Tuning a minibinder against phosphopantetheine adenylyltransferase

Phosphopantetheine adenylyltransferase is a bacterial enzyme that carries out the penultimate step of coenzyme A biosynthesis. The site considered here is an exposed strand edge with helices on either side.

The target sequence: MKTKAIYPGSFDPITFGHLDLLKRSRKLFDDLTIAVVVNPHKKALFTIDERVKMIKQATKGYGDIKVDKFDGLLVSYAKKVKANVIIRGLRAIADFEYEFQMALVNRSLNNQLDMVYMMPSVEYTYLSSSIVREVSSLGGDVSKFVPPFIVDRLKEKLKNA

The starting binder, a 66-residue miniprotein: PEWLRRARALMARVEIERRAGFIIVTIQLDPDDPNGTVILVADEGDPDAQRRLVEVLDRIDRIIRQ

Here is the predicted structure of the unmutated complex.
């Protein structure tokens, strides 16, 4: 049985930092799903369907990667889809202690989830979707942080704000 | 255990820790590059988690040898 791994996030939008981790994750897992979280209490810049579409476009050359959306607890979703591994980015080794607390919580919920943490490439160490949205909203150039089609999507979305 | 043999085969690139019933394996794919760090966390008491850990360590070993 192939191990099923999920890479969860809001991806609002997906960035080169996310794509870097996905490329590395693909080398470790044949069955890989990008899981976009739906949070009805948080105002996202892009709708869930827009985010899923942009992820599919950005990962077109990455092989057989599945893109899915979910609401509620990540551990409940993982159980539903029979995923055994959660992949997370880790900006610094010092952040691992917080992540390990989450592993303890996941075990207390009686699920069988392994964790895989990866550090991003140096150039993406501090890159986040929120930084991309903020810089773009101030008229800054985000072409170093997201694919060109996403630069265009950001301009379109923020022009109407 | 098989995961331990596979992890030790990575030699100086690996740190192994057991904490609170978890196996923690830290692998430096390039010792001079923090981007070469992967941390694997698996429940030590779960045989399926140990099997998955062997599978991932096997993949990492192949990446290193390329």
């Amino acid at each position: 049985m192939k191990t099923k791994a999920i890479y969860p996030g809001s991806f609002d939008p997906i960035t080169f930092g996310h794509l870097d981790l996905l490329k590395r994750s693909r080398k470790l897992f044949d069955d890989l799903t990008i899981a976009v979280v739906v949070n009805p209490h948080k105002k996202a810049l892009f709708t869930i369907d827009e985010r899923v579409k942009m992820i599919k476009q950005a990962t077109k050359g990455y092989g057989d990667i599945k893109v899915d959306k979910f609401d509620g607890l990540l551990v409940s979703y993982a159980k539903k889809v029979k995923a055994n591994v959660i992949i997370r980015g880790l900006r610094a080794i010092a952040d691992f202690e917080y992540e390990f607390q989450m592993a303890l919580v996941n075990r207390s919920l009686n699920n069988q989830l392994d964790m895989v943490y990866m550090m991003p490439s140096v150039e993406y160490t501090y890159l986040s979707s929120s930084i991309v949205r903020e810089v773009s909203s101030l008229g800054g150039d985000v072409s170093k942080f997201v694919p060109p089609f996403i630069v265009d999507r950001l301009k379109e979305k923020l022009k109407n704000a | 255990p098989e995961w331990l043999r596979r992890a030790r085969a990575l030699m100086a690139r690996v740190e192994i820790e057991r904490r609170a019933g978890f196996i923690i394996v830290t692998i430096q794919l390039d010792p001079d590059d923090p981007n070469g760090t992967v941390i694997l966390v698996a429940d030590e008491g779960d045989p399926d988690a140990q099997r998955r850990l062997v599978e991932v360590l096997d993949r990492i070993d192949r990446i290193i040898r390329q």

The binder's third strand pairs with the target strand, I39 and V41 making backbone hydrogen bonds to target Y117 and M115. On one side, the binder's sheet covers the target helix bearing F96, F100 and R107. On the other, its second helix lies near target K27 through D30. All structures here are computed, so every effect on binding is a prediction rather than a measurement.

Each trial adds mutations to the best design so far, the incumbent, and is compared with it. Mutations always refer to the binder.

With L40R+I60F, predicted binding comes out far weaker than for the starting design. L40, on the pairing strand, rests against target V116, while I60 on the second helix only grazes target L28. The variant has no reliable modeled pose, so its contacts are unknown. A charge beside a valine is a plausible problem, but so is the extra bulk at 60.

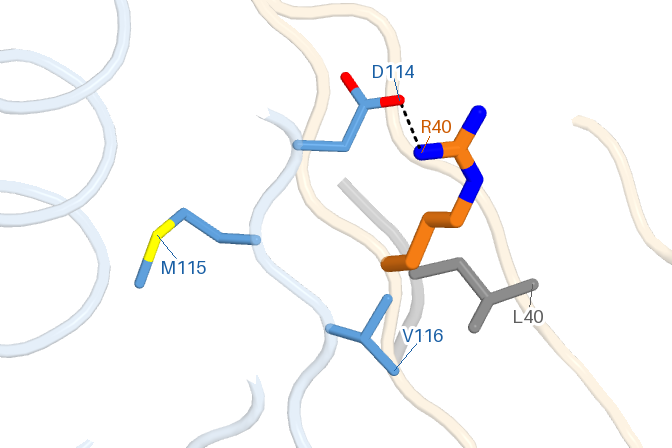
L40R beside target D114, M115 and V116, with the old side chain gray, the new one orange and the target blue. Dashes in these pictures mark polar contacts in a single prediction; the text goes by what most predictions agree on, which may be fewer bonds.

Next comes N35D+L40F, and the result is predicted to be a looser binder. In the loop before the pairing strand, aspartate keeps the asparagine's hydrogen bonds to target R24 and V122 but no longer lies against P120. F40 touches target D114 as well as V116, while binder A20 slips off target F100. These small trades do not clearly explain the decline.

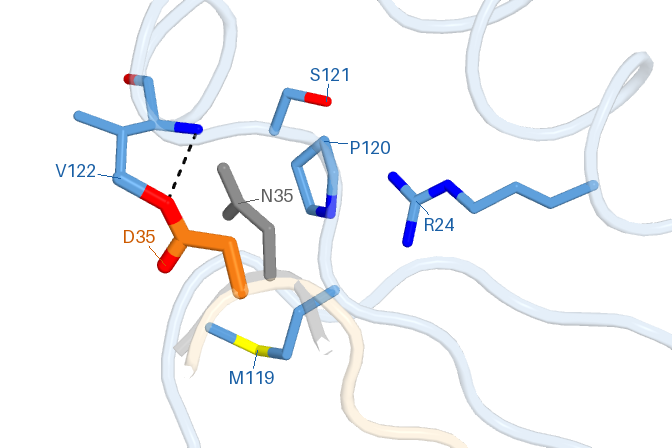
N35D with target R24 and M119 through V122.

The complex with the F22M+A42F variant is predicted to bind far more tightly. A42, on the pairing strand, hardly reaches target D114, whereas phenylalanine there covers V85, D114 and V116. On the second strand, M22 keeps the old ring's contacts with target F100 and R107 but gives up A103 and L104. Nearby, binder D43 gains a salt bridge to R107, though G21 loses its backbone hydrogen bond to that arginine. The ring at 42 probably fills unused space, and the flexible methionine may let its neighbors settle, but the credit belongs to the pair. This becomes the incumbent.

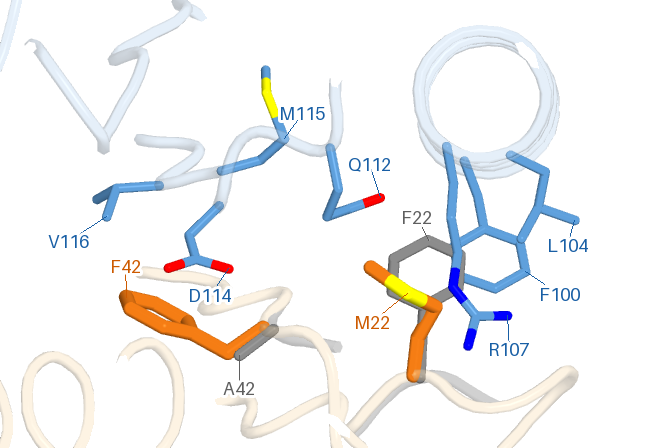
F22M and A42F among target F100, L104, R107, D114 and V116.

For D30S+G36D+D46S+A49S, the predicted change in binding is an increase. S49, on the second helix, donates a hydrogen bond to target D114, which alanine's methyl group cannot do. The three loop mutations make little or no contact before or after. Elsewhere, binder A20 picks up target F100 and M22 picks up L104, while F42 lets go of V85. The new hydrogen bond is the most direct explanation, though it is not isolated. All four mutations join F22M+A42F in the new incumbent.

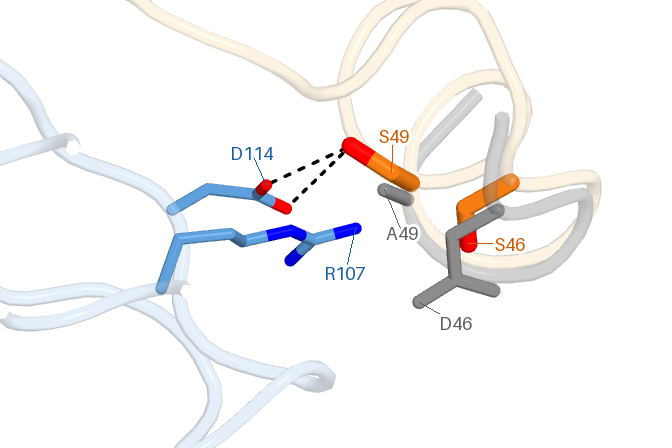
A49S and D46S near target R107 and D114.

The M22F+F42A+S46D+R52E variant shows sharply reduced predicted binding. It undoes three accepted mutations and reverses the charge at 52, and no convincing pose emerges. In the incumbent, R52 reaches from the second helix to lie against target T3 and N84, hydrogen bond to the Q112 backbone and form a salt bridge with D114. Glutamate would be expected to repel that aspartate, adding to any cost of removing the ring at 42.

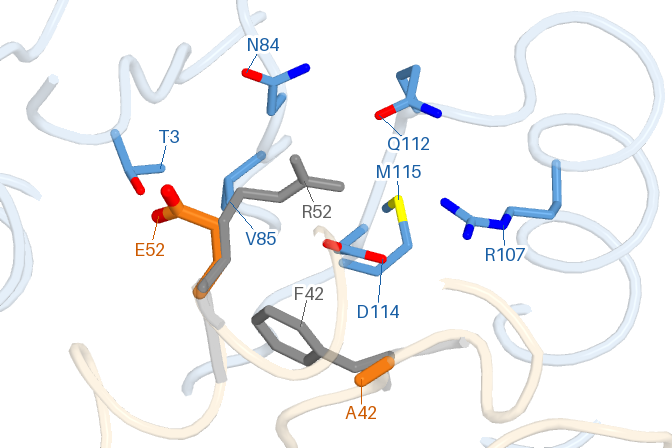
R52E and F42A, with the variant laid onto the earlier design's pose, near target T3, N84 and D114.

If I had to sum up the prediction for R19K+T37Q+V41R+I60V in a word, it would be worse. V41 sits against target F96, F100 and Y117. Arginine keeps the strand pairing there but leaves those rings for A103, M115 and the L113 backbone. On the first strand, K19 lacks R19's salt bridge to target E97. Q37 loses threonine's backbone pairing with target M119, and V60 pulls back from L28. Any of these could contribute.

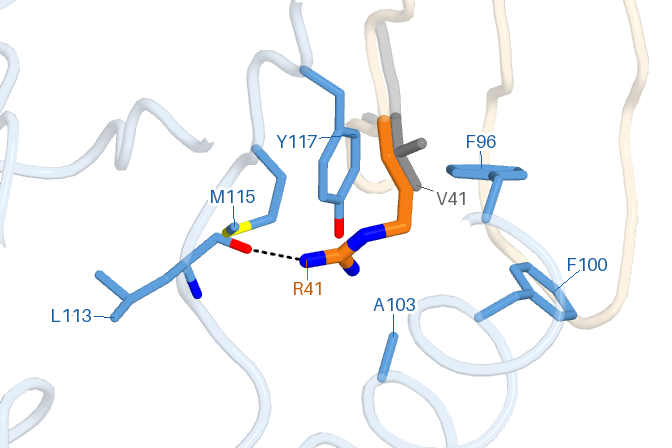
V41R with target F96, F100, A103, L113, M115 and Y117.

With M22F+F42A alone, modeled binding comes out weaker. F22 adds a contact with target A103, but A42 loses V116 and scarcely meets D114. Binder A20, T37 and V41 also shed packing. This reversal supports the value of M22 and F42 together, without separating them. Its milder penalty also suggests that S46D, R52E or both deepened the loss when they accompanied it.

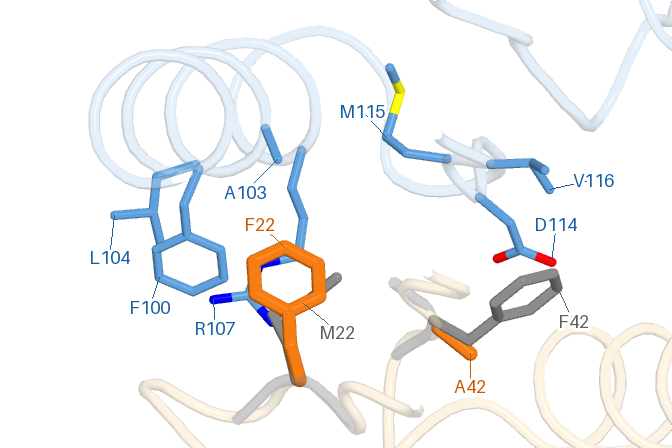
M22F and F42A with target F100, A103, L104, R107, D114 and V116.

When I24R+F42G is evaluated, the model gives a looser binder. I24, on the second strand, touches both target F96 and F100, while arginine there keeps only F96. Glycine at 42 has no side chain to cover target D114 and V116, and it generally favors strands poorly. Binder A20 and V41 also lose F100, so the likely cost is thinner packing on both sides of the pairing strand.

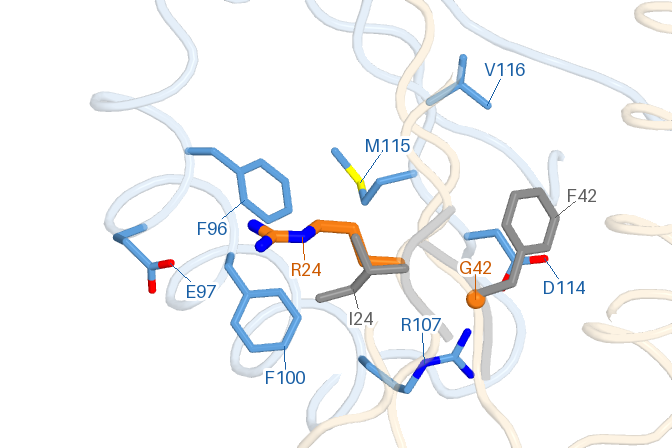
I24R and F42G near target F96, F100, D114 and V116.

The F42I+R52K+V56E+R59Y complex is expected to bind far less tightly. No dependable pose is found, leaving only the old contacts as a guide. V56 lies against target F29, an unpromising place for a carboxylate. R59 forms a salt bridge with target D30, which tyrosine cannot replace. Isoleucine at 42 stays hydrophobic and lysine at 52 stays positive, but neither has the shape of the residue it replaces.

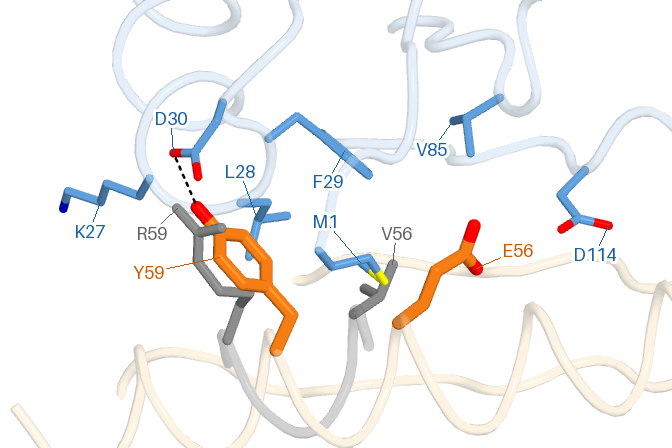
R59Y and V56E near target K27, L28, F29 and D30.

T37V+D43W+D48S+R52Y brings a large decrease in predicted binding. W43 still touches target R107 but cannot form aspartate's salt bridge. Y52 stays against target T3 and hydrogen bonds to N84, yet loses the links to D114 and Q112. V37 no longer pairs with target M119. S48 gains a hydrogen bond to Q112, apparently too little to offset the lost charge pairs and frayed strand pairing.

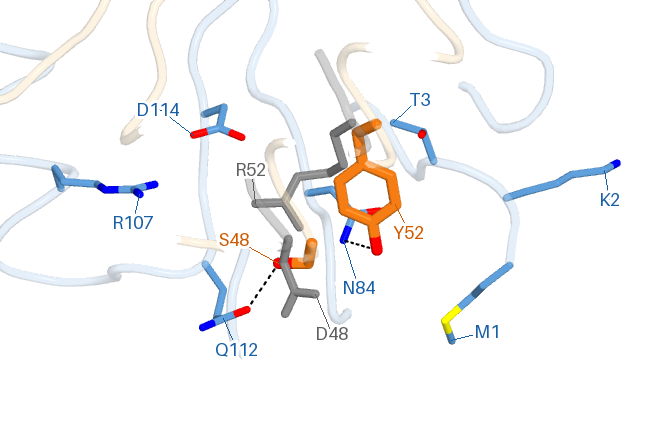
R52Y and D48S with target T3, N84, Q112 and D114.

The R19K+V38A+D43N+D48E variant shows reduced binding in the model. This time K19 keeps the salt bridge to target E97, and positions 38 and 48 only brush the target in either form. The clearest change is at 43, where neutral asparagine loses the salt bridge to target R107, though a backbone hydrogen bond to D114 appears. That points tentatively to the charge mattering.

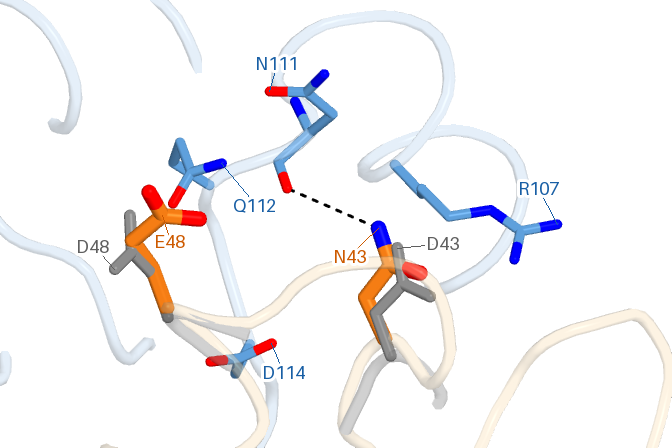
D43N and D48E near target R107, Q112 and D114.

For D33N+I60V, the one-word prediction is worse. Loop position 33 barely meets target V122 with either side chain. Valine at 60, one carbon shorter than isoleucine, again falls short of packing against target L28, and binder N35 loses a hydrogen bond to target T125. Even conservative swaps at the rim seem to carry a cost.

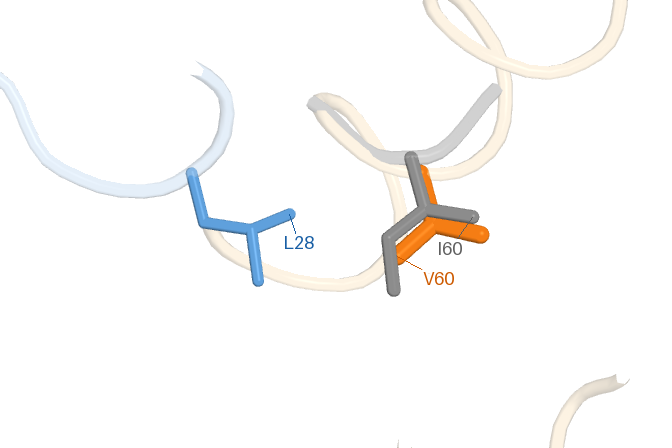
I60V beside target L28.

With V41I+R52V, computed binding comes out weaker. I41 keeps all of valine's contacts and adds target A103. V52 retains only target T3, losing N84, the Q112 hydrogen bond and the D114 salt bridge. A short, uncharged side chain cannot do arginine's work here, which makes R52V the likelier cause.

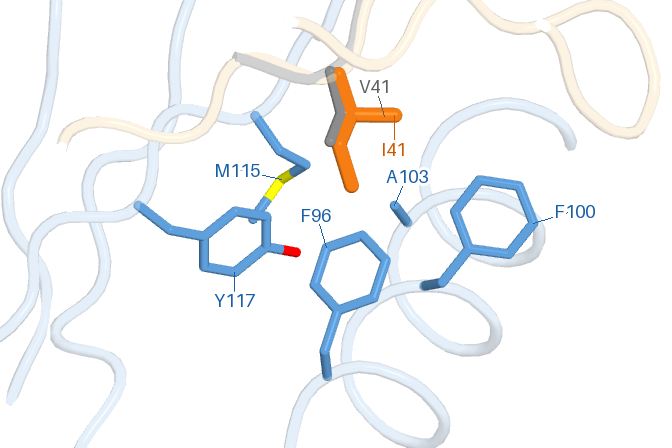
V41I among target F96, F100, A103, M115 and Y117.

Evaluating D33L+N35V+R59M+I63Y yields a far looser predicted binder. It also docks differently. Positions 59 and 63, on the second helix, leave the target K27 region, with M59 landing on I93, F96 and E97, and Y63 on F100 and L104. V35 loses asparagine's hydrogen bonds to target P120 and T125, and L33 makes no lasting contact. Trading polar anchors for greasy side chains may remove what specifies the original orientation.

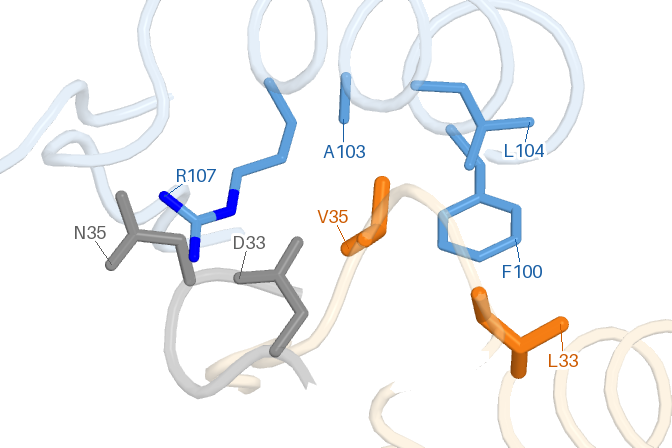
N35V and D33L, with the old binder laid onto the new pose, near target F100, A103, L104 and R107.

The complex with M22F+I23V+F42A+R52F is modeled as binding far less tightly. F52 spreads over target T3, F29, V85, D114 and V116, partly covering ground that F42 vacates, but it has no salt bridge or hydrogen bond to offer. F22 touches the same residues as methionine, position 23 stays out of the interface, and binder T37 unpairs from target M119. Since M22F+F42A alone costs less, I23V or R52F likely adds damage despite the broad new packing.

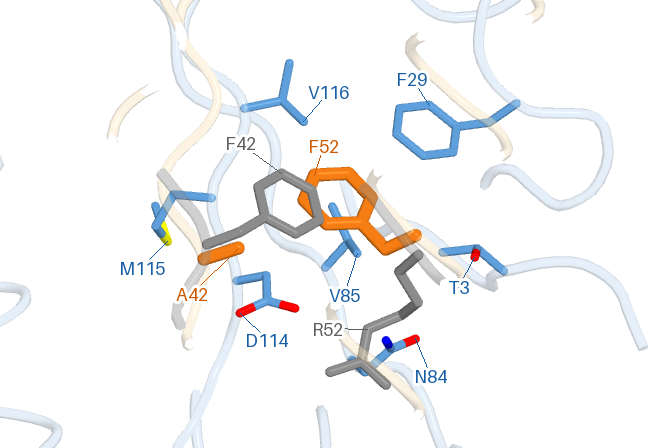
R52F and F42A with target T3, F29, V85, D114 and V116.

The predicted change for T37S+F42A+R52L+R59E is a steep drop. The binder adopts another pose, with L52 against target R91 through I93 and M119, E59 against I93 and F96, and S37 making a backbone hydrogen bond to R107 rather than M119. In the old pose, E59 would face target D30 and L52 would leave D114 without its salt bridge, which may explain the move.

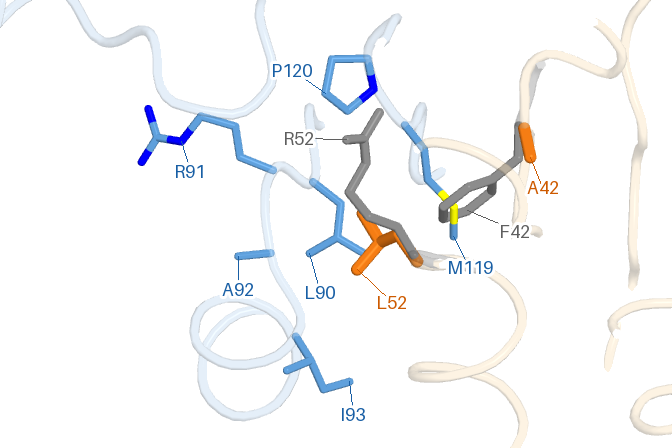
R52L and F42A, with the old binder laid onto the new pose, near target L90 through I93, M119 and P120.

The I24R+N35E+S46G+R51E variant shows lower predicted binding. Arginine at binder position 24 again keeps target F96 and loses F100. E35 touches target M119 but gives up asparagine's contacts with P120, V122 and T125, perhaps because it is longer and its side chain cannot donate a hydrogen bond. Positions 46 and 51 have little contact either way.

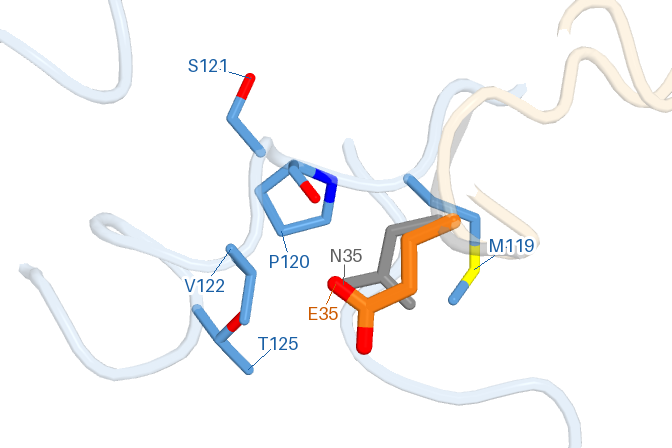
N35E with target M119 through V122 and T125.

Summed up briefly, the prediction for R19F+F42A is much worse. F19 still lies against target F100 but cannot pair with E97, and A42 again gives up its packing on target D114 and V116. Binder A20 also comes off F100. M22 is retained here, so methionine alone does not protect against these combined losses.

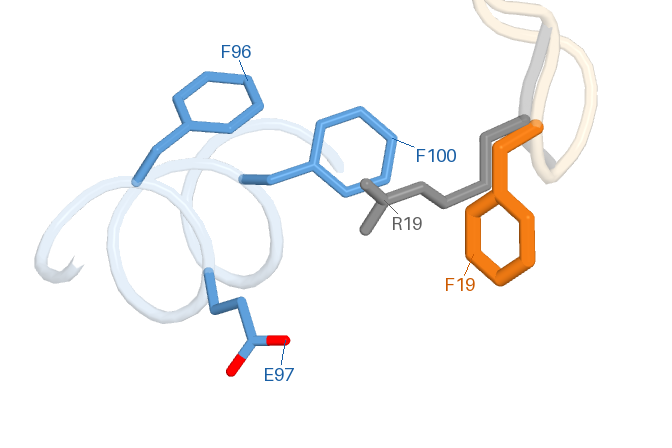
R19F with target F96, E97 and F100.

With R19L+V41I, predicted binding comes out weaker. I41 once more keeps valine's contacts and adds target A103. L19 preserves the packing on target F100 but loses the E97 salt bridge. Arginine probably suits this spot because its stem can rest on the ring while its tip meets the acid, although a cost from V41I cannot be excluded.

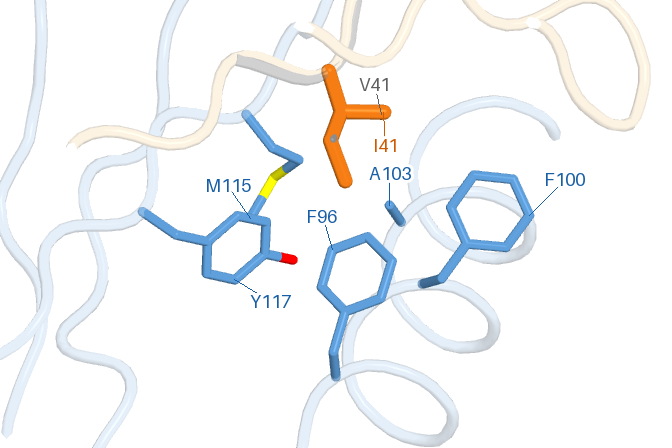
V41I beside target F96, F100, A103, M115 and Y117.

The best design overall is the incumbent from the fourth trial, carrying F22M+D30S+G36D+A42F+D46S+A49S. It is predicted to bind far better than the start, with a confidently modeled interface.

Its sequence: PEWLRRARALMARVEIERRAGMIIVTIQLSPDDPNDTVILVFDEGSPDSQRRLVEVLDRIDRIIRQ

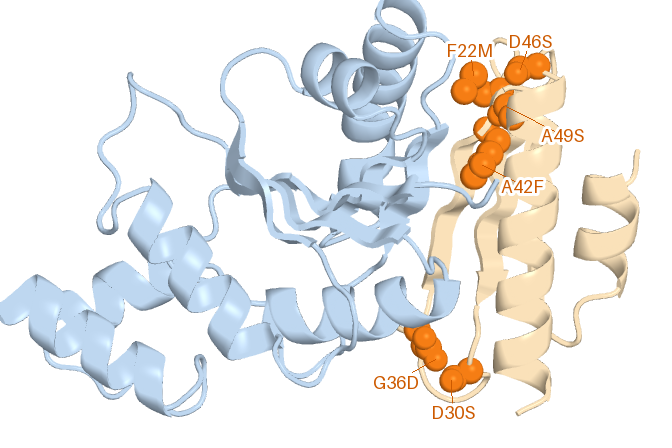
The whole final complex, with the target pale blue, the binder pale orange and side chains that differ from the start as orange spheres.

What does this target want? Every trial changes several residues, so preferences at single positions remain inferences. The predictions favor a paired strand, with binder T37, I39 and V41 bonded to the backbones of target M119, Y117 and M115, and hydrophobic side chains on both faces. Binder I24, I39 and V41 cover the aromatic cluster of target F96, F100 and Y117, while L40 and F42 cover V116. Phenylalanine at 42 with methionine at 22 is the best-supported combination. On the second helix, V56 and I60 supply nonpolar contact with target F29 and L28.

Around that core, the predictions favor matched charges: binder R19 with target E97, D43 with R107, R52 with D114, and R59 with D30. Small hydrogen-bonding side chains complete the interface, with binder S49 at target D114 and N35 by the P120 loop. The modeled results argue against putting arginine at 24, 40 or 41, shrinking 42 or 60, and neutralizing or reversing the paired charges, even when the replacement touches more of the target.